A histidine on a helix, close to the edge of a β-strand, marks this site on a BolA-family transcriptional regulator from Cohaesibacter gelatinilyticus. The binder is a nanobody, numbered sequentially along its chain, as is the target. All structures and effects described here are model predictions, untested by experiment.

Target: MTVKHTIEKKLNHQLQPDFLEVIDESEKHHGHGGWREGGQTHFAVKIQAKAFTDLSRVQAHRLVHEIIAEELAGPVHALRLEIIKP

Starting nanobody: QVQLQESGGGLVQTGGSLRLSCKASGRLDNVFMMAWSRQAPGKQREFVASIRADNGRTYYSGSVKGRFTVSRDNAKETVYLQMNDLKPEDSAVYYCAALVINYYGGTTIGTTYWGRGTQVTVSS

Predicted starting complex, target first:
């Protein structure tokens, strides 16, 4: 099971987003701090969900980080996150 | 930059208890969450427990839930991991982590900083 797939599964399950894009950006960070052979250390996420409608920008970003906190405290070193409100 | 220093590891018998500490220093304003992870020889680093910096909400992996407690002393910039009912499979290097979230307009960059680790060995 890949880290990318785990992130997709958790976000889909918890937020039922209208749009979700998860990109492994580890190749862009080859040789930088946090990079490991095998990739899956740097991710970009773009997400739109009705769950964000009544949340502030900070609350929405924190919610996404909370849902995937295990991955952020494990294999993932960096997350670039964009949230789109409906 | 966040610097993290773990302490409190050691040798303990099955069924015993141990308390780990993690002292945080540096730029702590944007720390969202403090976490404990562990790595046994030949295995990948795995999540153990976390605590949110803003509201104190805690999370535990299934393997430690009910046995381990994470807590934070804001005055000392220190996070603790109380480990009870220890088992040989809990033996690992335990790492403290800080998840920092930086905001750039409509996007964020979340970055994880790690400590050097402290060894916990649980004998039969």
């Amino acid at each position: 099971m890949t880290v990318k797939h785990t992130i997709e599964k958790k976000l889909n399950h918890q937020l039922q987003p209208d749009f979700l894009e998860v990109i492994d950006e580890s190749e862009k960070h080859h040789g930088h701090g946090g990079w490991r052979e095998g990739g899956q250390t740097h991710f970009a996420v773009k997400i739109q969900a009705k769950a964000f409608t009544d949340l502030s920008r900070v609350q929405a970003h924190r919610l996404v980080h909370e849902i995937i906190a295990e991955e952020l405290a494990g294999p993932v070193h960096a997350l670039r996150l964009e949230i789109i409100k409906p | 930059q966040v610097q993290l220093q773990e302490s409190g590891g050691g040798l303990v018998q099955t069924g015993g208890s141990l308390r780990l500490s993690c002292k945080a220093s540096g730029r702590l304003d944007n720390v969202f969450m403090m976490a404990w992870s562990r790595q046994a020889p030949g295995k990948q680093r795995e999540f153990v427990a976390s605590i949110r910096a803003d509201n104190g909400r805690t999370y535990y992996s299934g393997s430690v839930k009910g046995r381990f407690t994470v807590s934070r002393d804001n005055a000392k910039e220190t996070v603790y991991l109380q480990m009870n009912d220890l088992k040989p499979e809990d033996s690992a290097v335990y790492y403290c982590a800080a998840l920092v979230i930086n905001y750039y307009g409509g996007t964020t960059i979340g970055t994880t900083y790690w400590g050097r680790g402290t060894q916990v060995t649980v004998s039969s």

That histidine is H61. Its helix also presents R62, H65 and E66 to the binder's CDR1 residue F32. The binder's CDR3 runs along the target strand, with T108, G110 and T112 pairing backbone to backbone with target L81, L79 and H77. Each variant is built on the reference, the best design so far, and compared with it.

Does the F32A, G110F, T112N variant weaken or strengthen association with the target?

Prediction: It weakens it greatly. Binder A32 loses the ring's packing against target R62, H65 and E66. Binder F110 adds packing on target H65, L72, L79 and L81, and N112 still hydrogen-bonds to the target's L72 backbone. The emptied position 32 may outweigh the new packing, but the edits cannot be separated.

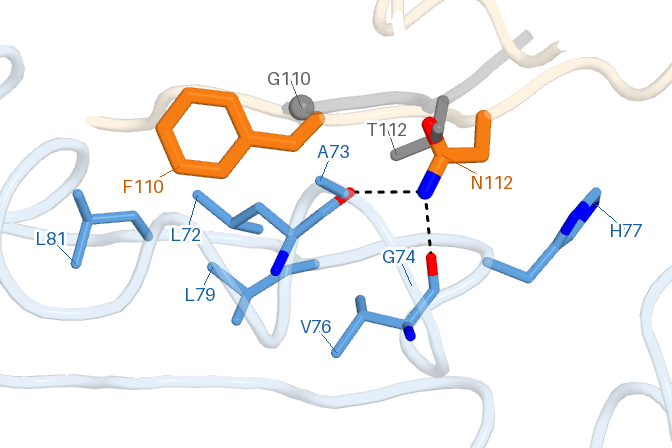
G110F and T112N near target L72, H77, L79 and L81, with old side chains gray, new ones orange and target residues blue. Only one of the repeated predictions is pictured each time, with dashes for its possible hydrogen bonds; a bond that most other predictions lack is treated as absent in the text.

Could you tell me whether F32Y, I101T and T107P together lose or gain affinity?

Prediction: They lose a great deal, and no reliable complex emerges. The original residues rest on the target helix (F32, I101) and on target E82 (T107). Threonine offers less nonpolar surface and proline constrains the backbone, so several causes are plausible.

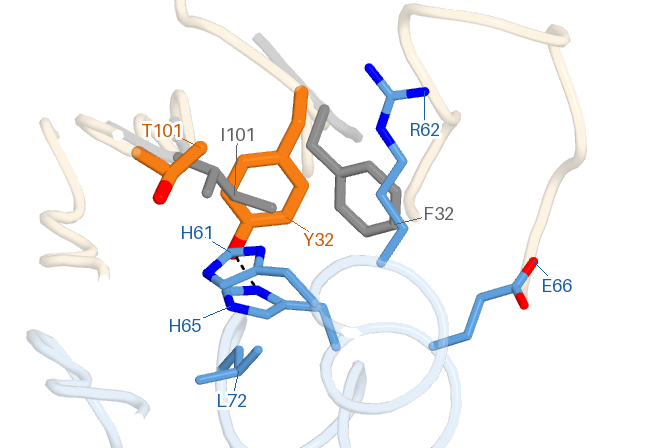
F32Y and I101T beside target H61, R62, H65 and E66.

Can I order G110P, T111I and T112D without worrying about losing binding?

Prediction: No, binding likely drops sharply, with no dependable binding mode. Proline lacks the amide hydrogen used in strand pairing, which could break binder position 110's link to target L79. Aspartate at 112 brings a charge near backbone carbonyls. Neither suspicion is tested alone.

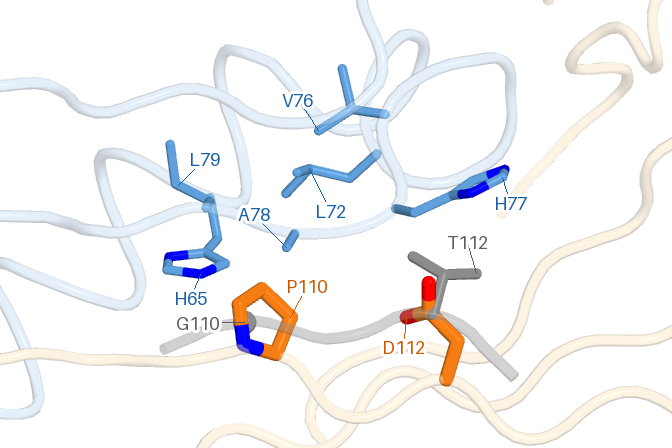
G110P and T112D with target L72, H77 and L79.

Does T112G give better affinity than the reference has?

Prediction: No, much poorer affinity. Glycine keeps the pairing with target H77 but loses threonine's hydrogen bond to the target's L72 backbone. The binder's framework S37 also loses its bond to target A73. The threonine side chain appears to anchor this end of CDR3.

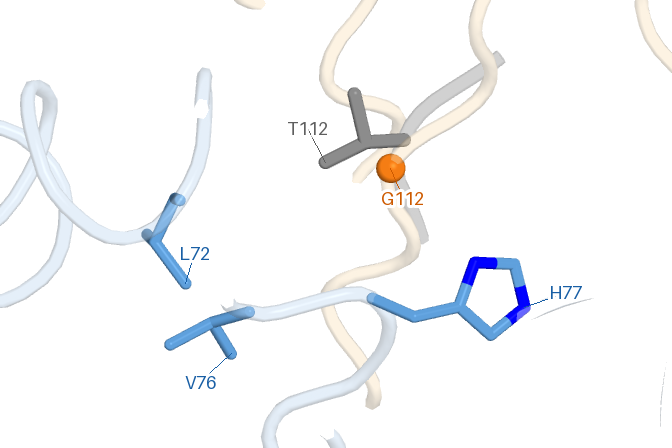
T112G beside target L72, V76 and H77.

Do F32H, I101T and G106E weaken or strengthen the association?

Prediction: They weaken it severely, and the binder finds no convincing placement. Two hydrophobic residues facing target H65 become more polar, while a glycine that grazes target H61 and I83 acquires a long, charged side chain. Any of these could be responsible.

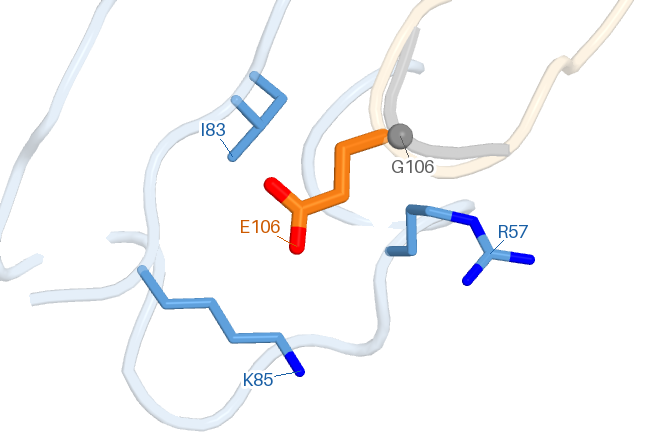
G106E near target R57, I83 and K85.

Does T108F lose or gain affinity relative to the reference?

Prediction: It loses a great deal. The ring packs on target R57, V58 and H61, but threonine's hydrogen bond to H61 disappears. Binder Y103 also loses its hold on target V58 and H61, suggesting that the new ring displaces an existing contact.

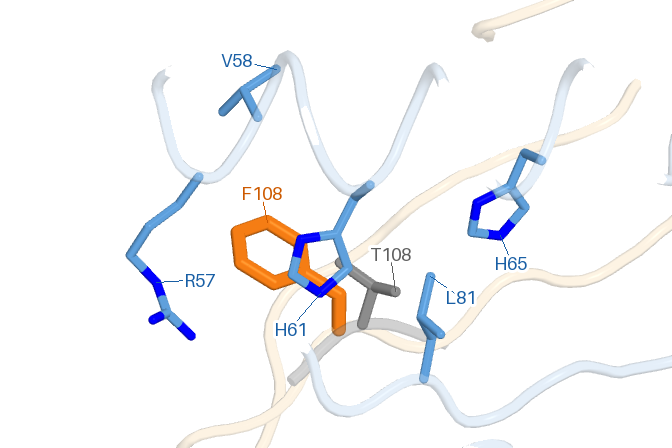
T108F among target R57, V58, H61 and L81.

Can I order F32R with G110D and keep binding?

Prediction: No, binding likely falls steeply, and no credible complex forms. Binder R32 would bring positive charge toward target R62, while D110 would put a carboxylate beside target L79 and L81. Both seem unfavorable, though without a trustworthy structure this is only inference.

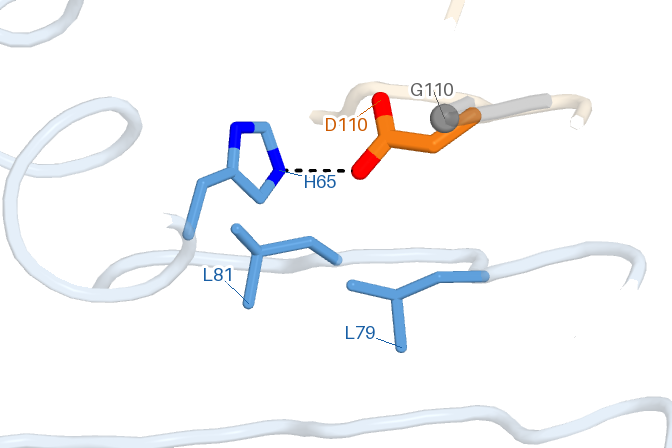
G110D near target H65, L79 and L81.

Does T108I give this binder better affinity?

Prediction: No, far poorer affinity, with no reliable bound arrangement. Isoleucine branches like threonine but is larger and has no hydroxyl for target H61. As with phenylalanine, extra nonpolar bulk seems ill suited to this spot.

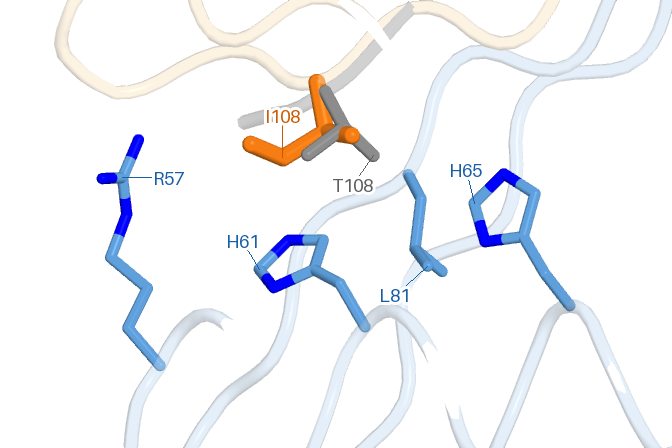
T108I beside target H61, H65 and L81.

Does the F32A, Y103F, T108W variant weaken or strengthen binding?

Prediction: It weakens it greatly, leaving the binder's position uncertain. Tryptophan fits the pattern of bulky residues faring badly next to target H61. However, the binder also loses the F32 ring and the Y103 hydroxyl, so the blame cannot be assigned.

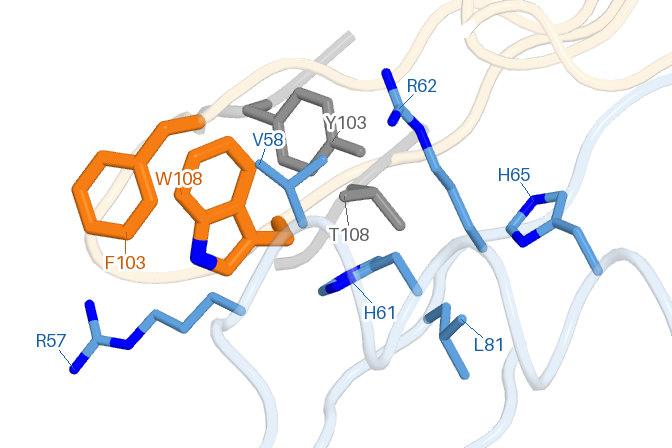
T108W and Y103F near target V58, H61 and R62.

Could you tell me whether T108S with I109E loses or gains affinity?

Prediction: Neither; affinity stays about the same. Serine preserves the hydrogen bond to target H61 and the pairing with L81. Binder E109 gives up isoleucine's packing on target R80 and forms no salt bridge in exchange. The two effects could be small or could cancel.

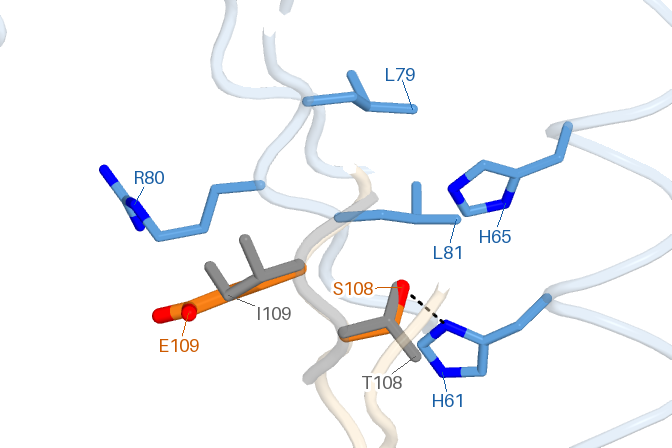
T108S and I109E with target H61, R80 and L81.

Can I order T108S alone without risking binding?

Prediction: Yes, binding should improve, and this variant becomes the reference. Serine retains the contacts with target H61 and L81, and binder G106 gains a backbone bond to target I83. Dropping a methyl group may let CDR3 settle further along the strand. By comparison, I109E appears to have offset this gain in the previous variant.

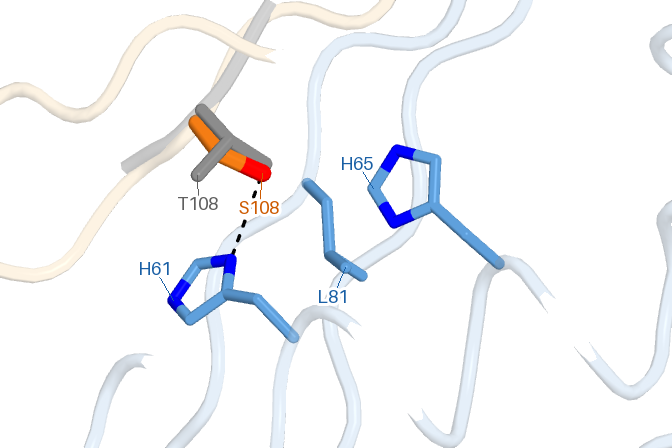
T108S beside target H61, H65 and L81.

Do I101H and T112Y give better affinity than the new reference has?

Prediction: No, much poorer affinity, and no dependable complex. Tyrosine is probably too long to reproduce threonine's bond to the target's L72 backbone. Histidine also replaces a nonpolar contact with target H65, so either edit may contribute.

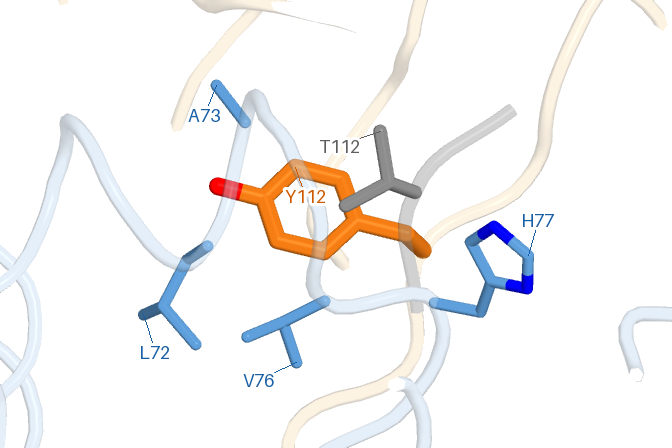
T112Y near target L72, A73 and H77.

Do L99F and S108A weaken or strengthen the association?

Prediction: They weaken it greatly. Binder F99 touches target A73 as well as L72, but A108 cannot hydrogen-bond to target H61, and the backbone link to target I83 disappears. This suggests that position 108 needs a hydroxyl as well as small size, although L99F may share the blame.

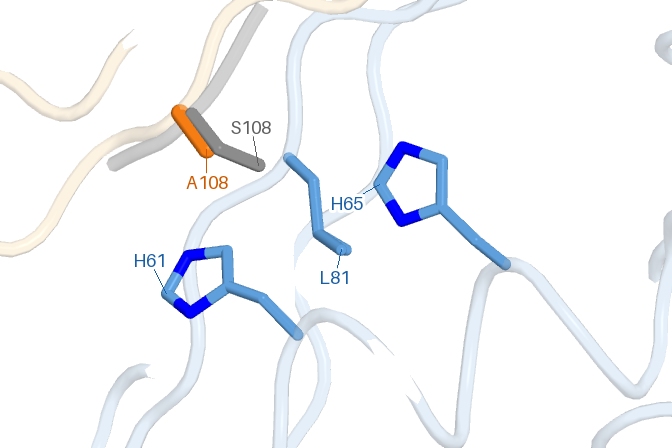
S108A beside target H61, H65 and L81.

Does G106S with T111I lose or gain affinity?

Prediction: It gains affinity, and both edits are carried forward. Binder S106 keeps the pairing with target I83, and the backbones of both G105 and S106 now bond to target H61. Binder I111 only brushes target H77. Serine may steady the turn, but its effect is not isolated.

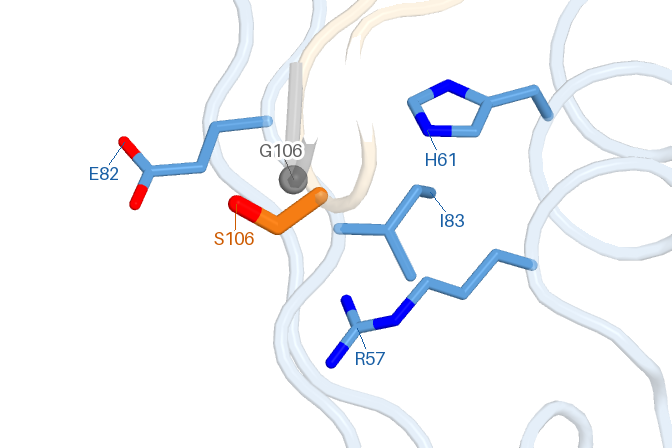
G106S among target R57, H61, E82 and I83.

Can I order I109L without worrying about losing binding?

Prediction: Yes, binding should hold steady, and the reference stays unchanged. Leucine packs against target R80 just as isoleucine does, so the exact branching seems unimportant here.

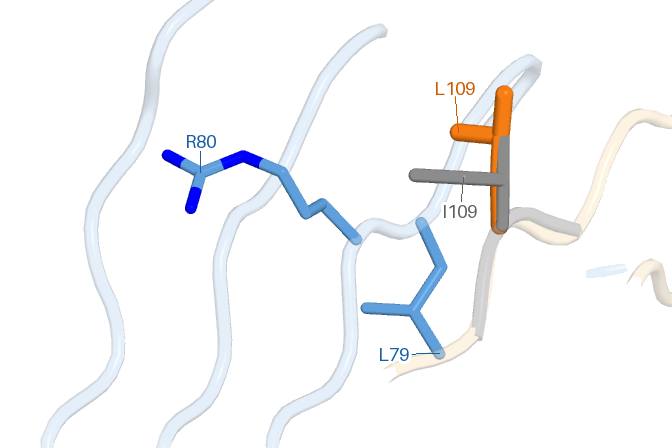
I109L next to target L79 and R80.

Does F32D give better affinity than the reference has?

Prediction: No, poorer affinity. Aspartate only grazes target R62 and H65, where the ring lay across both and E66. Binder Y103 and G105 also lose their hydrogen bonds to target R62 and H61, respectively. A negative charge near R62 evidently does not replace the packing.

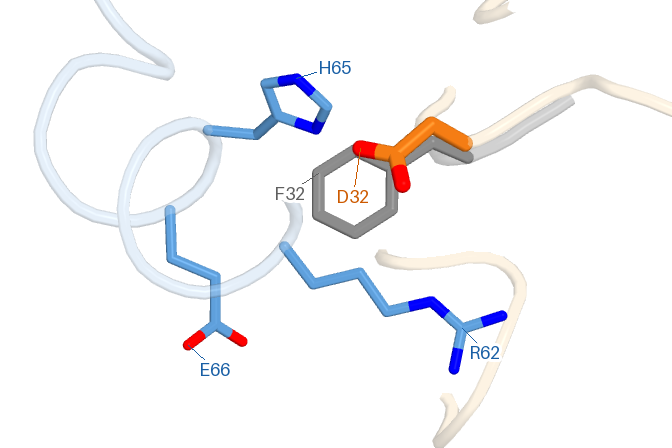
F32D facing target R62, H65 and E66.

Does F32I weaken or strengthen the association?

Prediction: It weakens it greatly. Isoleucine packs on target R62 and H65 but misses E66, and the same two hydrogen bonds vanish. Phenylalanine's broad, flat shape seems to matter beyond its hydrophobicity. The contacts do not explain why isoleucine fares worse than aspartate.

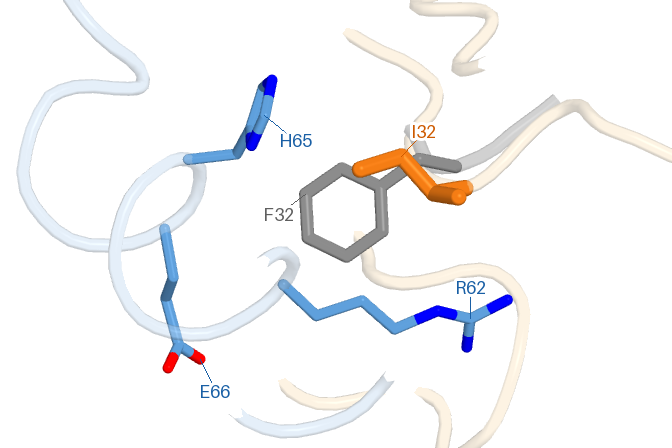
F32I facing target R62, H65 and E66.

Could you tell me whether R52W, T107V and T112I lose or gain affinity?

Prediction: They lose a great deal. All three pack against the target, but CDR2's W52 forfeits a salt bridge with target E66, and I112 loses the hydrogen bond to the target's L72 backbone. Binder F32 also shifts off target H65 and E66. The added nonpolar contact apparently cannot repay these combined losses.

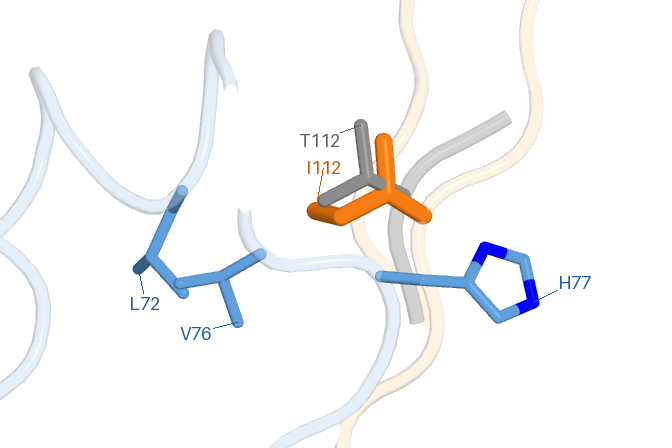
T112I beside target L72, V76 and H77.

Can I order N102T, I109E and G110S without losing binding?

Prediction: Yes, binding should improve, and this variant becomes the reference. Binder S110 keeps the pairing with target L79 and adds a hydrogen bond to H65, while T107 packs on target E82. Binder E109 only skims target L79 and R80, and T102 makes no lasting contact. The serine's new bond is a plausible explanation, though no variant isolates it.

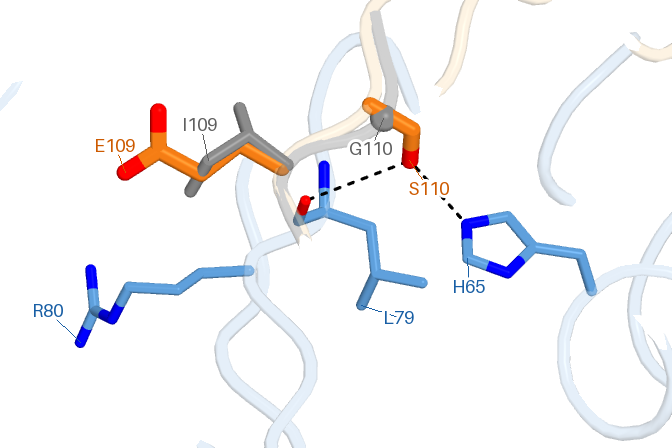
G110S and I109E with target H65, L79 and R80.

This variant is the best overall. It carries N102T, G106S, T108S, I109E, G110S and T111I, and is predicted to bind far better than the starting nanobody, with a confidently modelled interface.

Final nanobody: QVQLQESGGGLVQTGGSLRLSCKASGRLDNVFMMAWSRQAPGKQREFVASIRADNGRTYYSGSVKGRFTVSRDNAKETVYLQMNDLKPEDSAVYYCAALVITYYGSTSESITYWGRGTQVTVSS

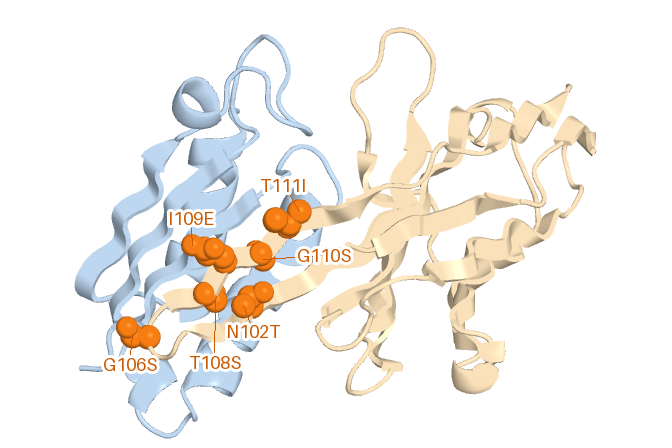
The final complex, with the target pale blue, the binder pale orange and side chains that differ from the start as orange spheres.

The predictions favor a CDR3 that pairs with target H77, L79, L81 and I83 while offering small hydroxyl side chains to the neighboring helix. Binder position 108 does best with serine bonding to target H61, and 112 with threonine bonding to the target's L72 backbone. Serines at 106 and 110 belong to improved variants, though neither is tested alone. Position 109 is more forgiving.

On the helix, the predictions favor phenylalanine at binder position 32, spanning target R62, H65 and E66. The best design also keeps nonpolar packing from binder L99, I101 and Y103, and salt bridges from binder R52 and R57 to target E66 and from binder D54 to target R62. The edits to avoid are those that put nonpolar bulk at 108, remove the hydroxyl at 108 or 112, or replace F32. Extra packing is not predicted to rescue any variant here that gives up those features.